The surface this nanobody covered was the edge of a β-sheet and a neighbouring helix and loop on an NADPH-dependent ferric siderophore reductase from Betaproteobacteria. It offered exposed strand backbone and a run of hydrophobic side chains, with charged residues around the rim. Every structure and outcome here came from computer modelling, and none was measured.

The target sequence: MIPTGFDWHLLIGDDTALPAIARRLEELPAGTRAAAVIEVADPSARIEFTTRAELHLVWCYRNETGYRGEPLLQAVREIYLPEDGEGYVWAAGESATMRAVRYHLCTERGVDKSRIRAASYWKQGAVAVHENLDD

The starting nanobody, numbered sequentially along its chain like the target: DVQLVESGGGVVQPGGSLRLSCVASGYTGSFAYMGWYRQAPGKEREKVAHIGILNATKYADSAKGRFTISRDESKNTVYLQMNSLRPEDTAAYYCRAVDFGGRPDYWGQGTLVTVSS

Structure prediction before any mutation:
């Protein structure tokens, strides 16, 4: 369920989160400010989203070394967050990456813990895992 | 090939207005941010304004209150509305687009703005 009453929404994820990101984008009210930062293997893995939101969509691609999560985390560290309005952050993907994303946003950028939900959909080297990340 | 094409420059009297446009082509997706820089004769290139995801904007002190950056996300186009122009705003104005990963910075060829009586 998407929380209401926020001025902007930021969705962060990898290819395992694409269906959830797509559903969330479809549910956002018309005119909502939204951005999605999504890591996939390469440009052929991109999809089109149906949304009434004002969406800024940014794709990250895995580098030749095969380090998953690094392009996504780096992109999140490079974004400028709005200084105005109340925002909500939703993130899902690989466990270590999501922990790093949450740590960066909450500790280094000052995002309130009540304004972020980060979930682990999988863990490198493990069978599929889904958990919500908390402090 | 990624190309940034600026337009909207010209000659205008002090106090006048101009609207610059920068259209990006040859790029699939959206940039991390886009923005405007300017370079006056004999001076170093300086940032004027940029706009990122969620329409997060930042302005140089010299531009605050007079210039407004905006974006049409569906067209990878960024605009700079310049009001209350002064002779010291005379410069070549360049569009810049930045992708994530610090890799390609894309620059346009520039559009000239001349503010004179």
């Amino acid at each position: 369920m998407i929380p209401t009453g926020f001025d902007w929404h930021l969705l962060i994820g990898d290819d395992t989160a694409l269906p959830a990101i797509a559903r969330r984008l479809e549910e956002l009210p018309a005119g909502t400010r939204a951005a999605a930062v999504i890591e996939v293997a390469d440009p052929s893995a991109r999809i089109e989203f149906t949304t009434r939101a004002e969406l800024h969509l940014v794709w990250c691609y895995r580098n030749e070394t095969g380090y998953r999560g690094e392009p996504l985390l780096q992109a999140v560290r490079e974004i400028y967050l709005p200084e105005d309005g109340e925002g909500y952050v939703w993130a899902a993907g690989e466990s270590a990456t999501m922990r790093a994303v949450r740590y960066h946003l909450c500790t280094e950028r000052g995002v309130d813990k009540s304004r972020i939900r980060a979930a682990s959909y999988w863990k490198q080297g493990a069978v599929a895992v889904h958990e919500n990340l908390d402090d | 090939d990624v190309q940034l094409v600026e337009s909207g420059g010209g000659v205008v009297q002090p106090g006048g207005s101009l609207r610059l446009s920068c259209v990006a082509s040859g790029y699939t997706g959206s940039f991390a941010y886009m923005g405007w820089y300017r370079q006056a004769p004999g001076k170093e290139r300086e940032k004027v304004a940029h706009i990122g995801i969620l329409n997060a904007t930042k302005y140089a002190d010299s531009a605050k209150g007079r210039f407004t950056i905006s974006r049409d996300e569906s067209k990878n186009t960024v605009y700079l509305q310049m009001n209350s122009l002064r002779p010291e705003d005379t410069a070549a104005y360049y569009c810049r687009a930045v992708d994530f990963g610090g890799r390609p910075d894309y620059w346009g060829q520039g559009t000239l703005v001349t503010v004179s009586s």

In the starting model, the binder's CDR1 lay along the sheet edge, where S30 made a backbone hydrogen bond with target L57. CDR2 set I53, L54 and A56 against a patch that included target W8, A35, I79, Y80 and P82, while F100 of CDR3 rested between strand and helix. Each round was made on the best design so far, the incumbent, and compared with it.

After G52P, in round one, the binder was predicted to hold the target more loosely than the incumbent did. G52, in CDR2, had only grazed target H56, and the variant found no reliable pose. Proline restricts the backbone and may have distorted the loop just ahead of I53 and L54.

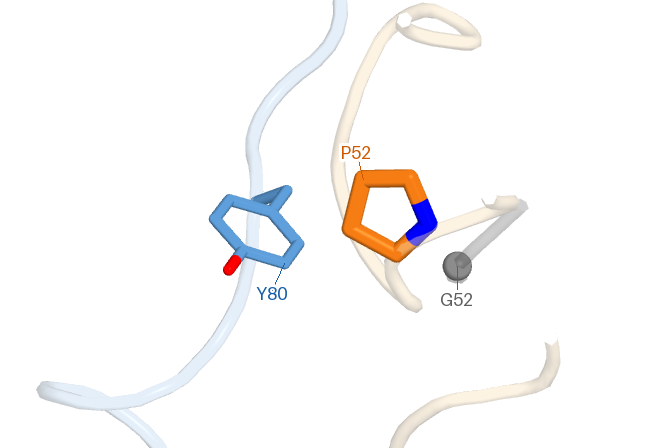
G52P near target Y80, laid onto the earlier pose, with the old side chain gray, the new one orange and the target blue. The close-ups each come from a single predicted structure, whose polar contacts are dashed; a bond that most other predictions lack is treated as absent in the text.

Against the incumbent, F31G in round two likely lost on predicted binding. The backbone of this CDR1 residue had hydrogen-bonded to target H56, and the variant could not be placed with confidence. Glycine can make the same bond, so the cost may have come from a floppier loop without the ring to brace it.

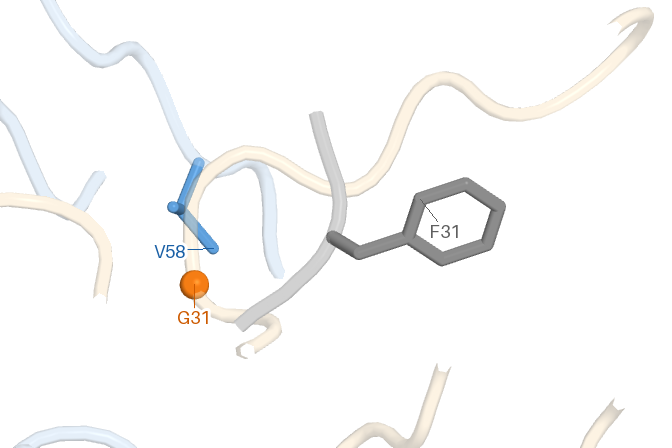
F31G near target V58, laid onto the earlier pose.

Round three brought F100M, which tended to leave computed binding alone. The phenylalanine had packed against target V58, A75, E78 and I79, whereas methionine kept only V58 and A75. A flexible hydrophobic chain was apparently an adequate substitute in this design, and the incumbent stayed.

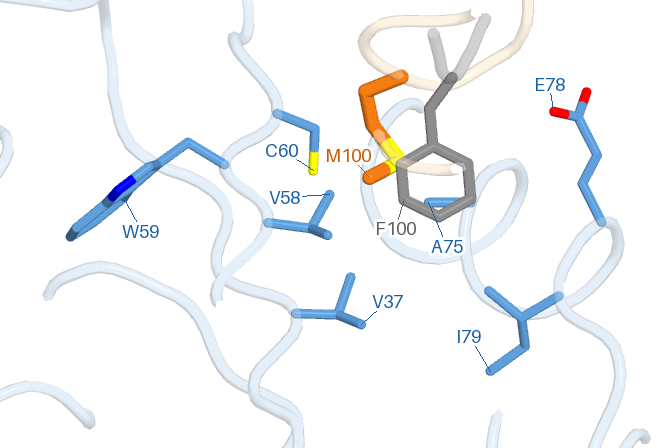
F100M among target V58, W59, A75, E78 and I79.

With G52R, in round four, the binder was expected to bind less strongly. Glycine's glancing contact with target H56 gave way to a model with no dependable pose. Since proline and arginine both fared worse, the simplest inference was that this position needed glycine's small size or backbone freedom.

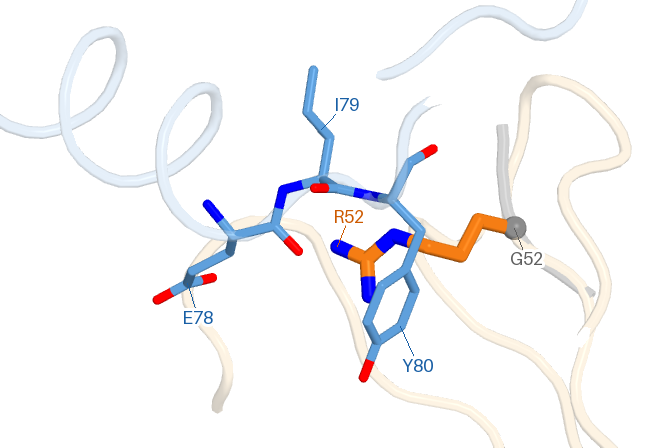
G52R beside target E78, I79 and Y80, laid onto the earlier pose.

Round five combined Y33V, I53H and A56V, which seemed in the model to disfavor complex formation. Binder Y33 had leaned on target Y80, I53 on A35, H56 and I79, and A56 on Y80 and P82. No convincing pose remained. A polar histidine could have suited the hydrophobic patch poorly, or valine could have crowded position 56, but the three effects could not be separated.

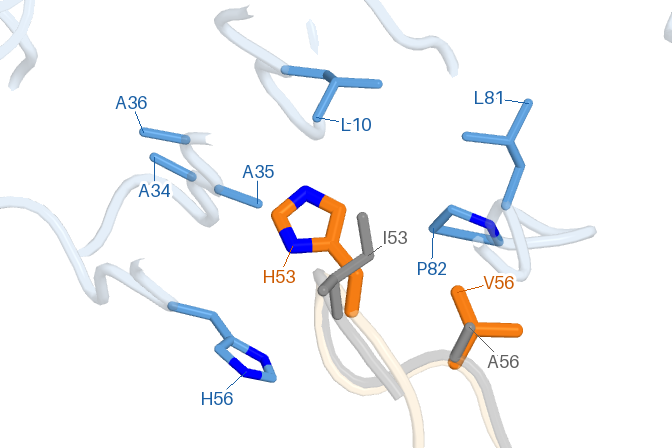
I53H and A56V near target A35, H56, L81 and P82, laid onto the earlier pose.

For D99E, in round six, the computed call was improved binding, and the variant became the incumbent. This CDR3 aspartate had made no steady contact, and the longer glutamate merely brushed target E78. Hydrogen bonds from binder F31 and R71 to target H56 disappeared as well, so the contacts did not explain the gain.

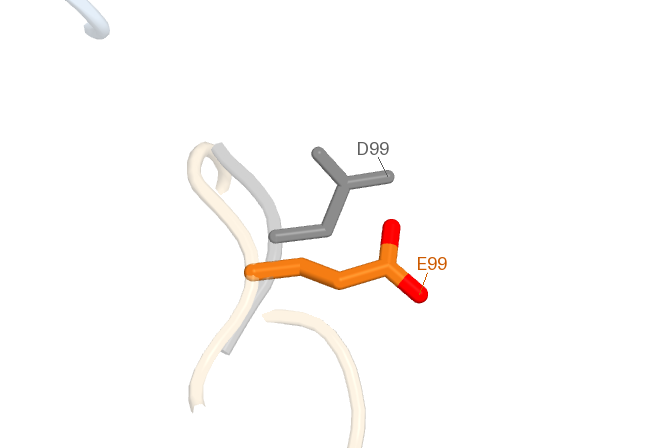
D99E, with no target residue close enough to be drawn.

After Y33L, in round seven, the binder was predicted to grip the target more tightly than the incumbent did. In the D99E design, Y33 no longer had a steady contact, while leucine packed against target Y80. The smaller aliphatic side chain probably fitted better against that ring. L33 was carried forward with E99.

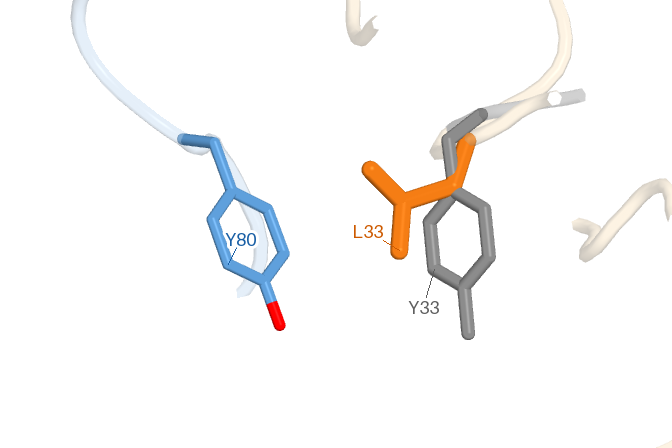
Y33L against target Y80.

Against the incumbent, round eight's G29S, N55G and P104D likely won on predicted binding, and all three were kept. Binder G29 had barely reached target L57, but serine hydrogen-bonded to the backbone of W59, a natural partner for a small hydroxyl at a sheet edge. N55 had skimmed target R33, E54 and H56, and glycine skimmed only R33. Position 104 made no steady contact either way.

Elsewhere, binder T28 regained its packing on target R46, L54 traded R33 and A34 for I79, and binder H50 left Y80. The serine bond was an attractive explanation, but no variant isolated it.

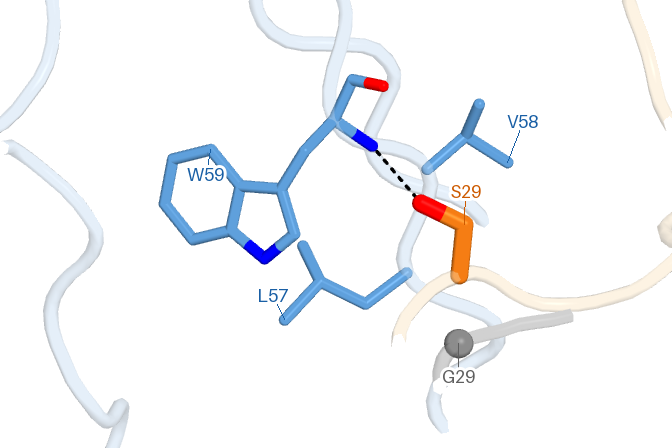
G29S beside target L57, V58 and W59.

Round nine brought G101L, which worsened modelled binding sharply. The backbone of this CDR3 glycine had hydrogen-bonded to target E78. Leucine instead packed on A35, H56, V58 and I79 and made a backbone bond with Y80, but with the binder in a different pose. The original arrangement presumably had no room for it, and the new contacts did not make up for the move.

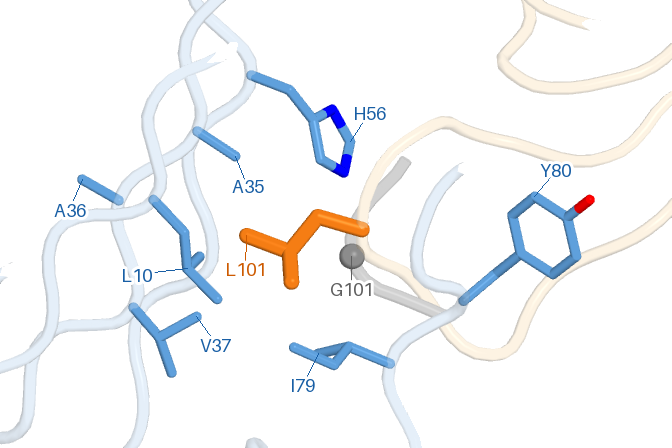
G101L among target A35, H56, I79 and Y80, with the old binder laid onto the new pose.

With A32S, in round ten, the binder was expected to bind less strongly. The CDR1 alanine had no steady contact, and serine just grazed target E78 and Y80. Although binder L54 picked up A34, T28 lost R46, and S29 and S30 lost their bonds to the backbone of W59 and L57. The added hydroxyl seemed to have nudged CDR1 off the sheet edge.

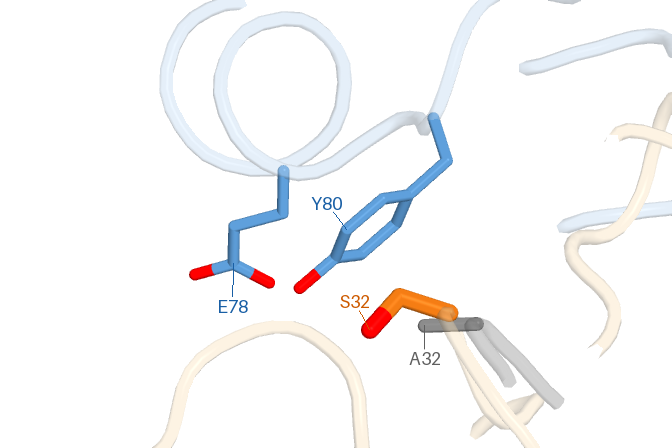
A32S near target E78 and Y80.

Round eleven combined A56G, G101L and D105A, which seemed in the model to disfavor the complex heavily. The pose changed again. Binder position 56 exchanged its packing on target Y80 and P82 for a backbone bond to D84, and L101 gave up glycine's bond to E78 to lie on A35, V37, H56, V58 and I79. Position 105 had no steady contact before or after. G101L alone had done similar damage, so it could have accounted for the result.

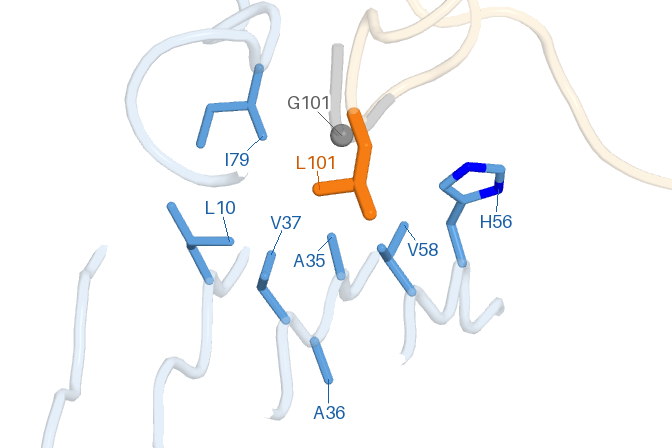
G101L among target A35, V37, H56, V58 and I79, with the old binder laid onto the new pose.

For G55D, in round twelve, the computed call was weakened binding. Where the CDR2 glycine had lightly touched target R33, aspartate put a negative charge close to target E54. Binder H50 and L54 recovered contacts with Y80 and A34, but the same CDR1 contacts vanished as with A32S. Charge repulsion may have shifted the binder enough to loosen that loop.

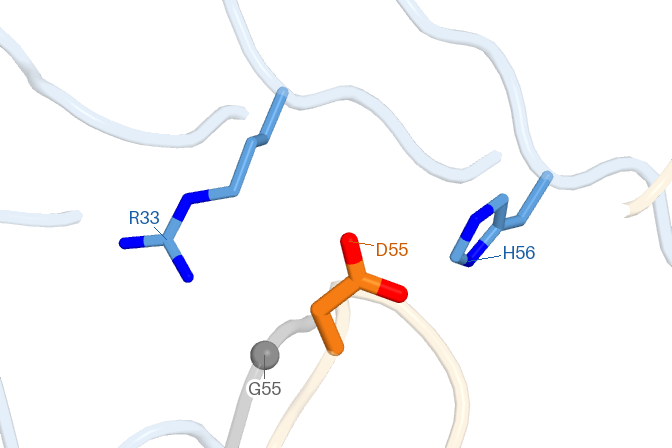
G55D near target R33 and H56.

After F100M, in round thirteen, the binder was predicted to hold on far more loosely than the incumbent did. Phenylalanine had still covered target V58, A75, E78 and I79, and this time methionine yielded no credible pose. The same mutation had tied in round three, so the intervening changes had perhaps made the interface more reliant on the ring.

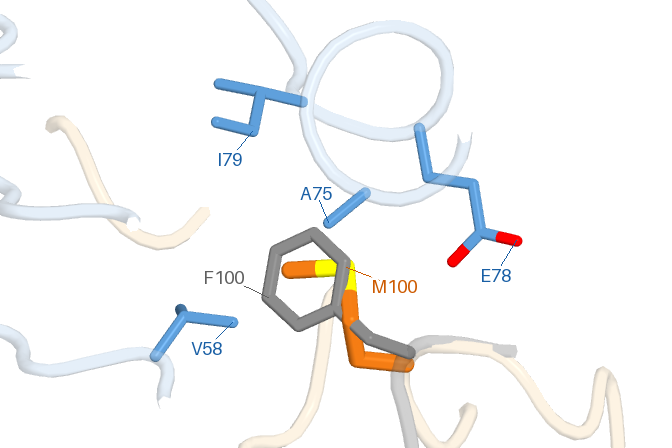
F100M near target V58, A75, E78 and I79.

Against the incumbent, round fourteen's L54D, G55E and F100S likely lost on predicted binding, and by a wide margin. Binder L54 had packed on target W8, A35, I79 and P82, G55 had brushed R33, and F100 had bridged strand and helix. The variant could not be docked with confidence. Two hydrophobic anchors had turned polar and an acid had returned to position 55, and any of these might have contributed.

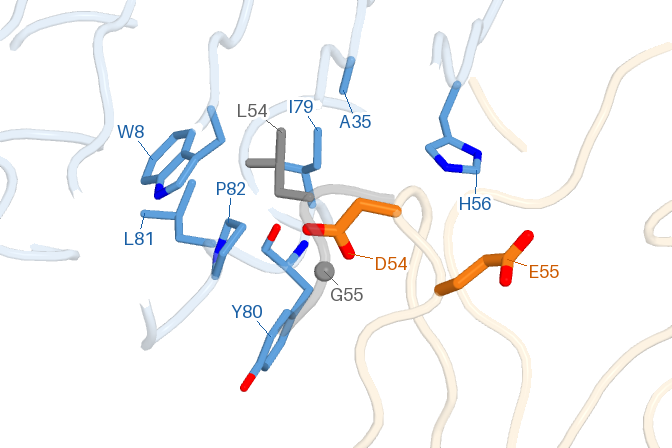
L54D and G55E near target W8, A35, H56, I79 and P82, laid out in close-up.

Round fifteen brought F100T, which greatly worsened modelled binding. The ring's contacts with target V58, A75, E78 and I79 went, along with any reliable pose. Threonine was probably too short and polar to cover a surface for which even methionine had become insufficient.

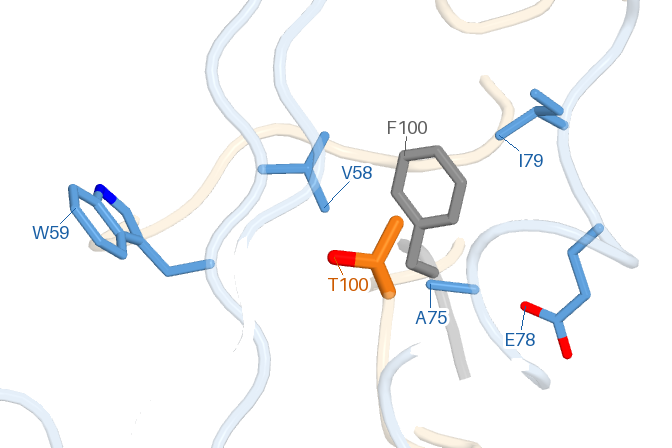
F100T near target V58, W59, A75, E78 and I79.

The best design overall was therefore the one from round eight, carrying G29S, Y33L, N55G, D99E and P104D. Its predicted binding was far better than that of the start, although the modelled interface was only moderately confident.

The final sequence: DVQLVESGGGVVQPGGSLRLSCVASGYTSSFALMGWYRQAPGKEREKVAHIGILGATKYADSAKGRFTISRDESKNTVYLQMNSLRPEDTAAYYCRAVEFGGRDDYWGQGTLVTVSS

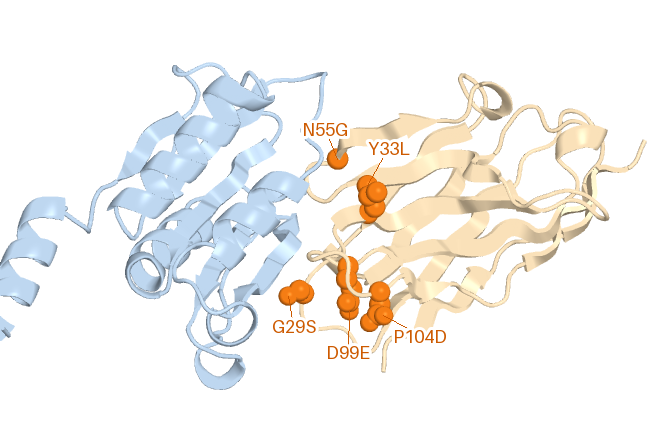
The final complex, with the target pale blue, the binder pale orange and the side chains that differ from the start as orange spheres.

On this target, the predictions favored hydrophobic packing beside a hydrogen-bonded sheet edge. The packing came from phenylalanine at binder position 100, over target V58, A75, E78 and I79, and from aliphatic I53 and L54, over A35, I79 and their neighbours. Leucine at 33 and alanine at 56 met target Y80. Along the edge, the small polar S29 and S30 bonded to the backbone of target W59 and L57, with T28 resting on R46. Binder E73 also hydrogen-bonded to target H56, and R103 formed a salt bridge with E64, though neither position was varied. Glutamate was preferred to aspartate at 99 for reasons that remained unclear.

The models also favored keeping glycine at binder positions 52 and 101, phenylalanine at 31 and alanine at 32. They argued against an acid at 55, close to target E54, against smaller or polar replacements for F100, and against changes that gained contacts elsewhere while pulling CDR1 off the sheet edge.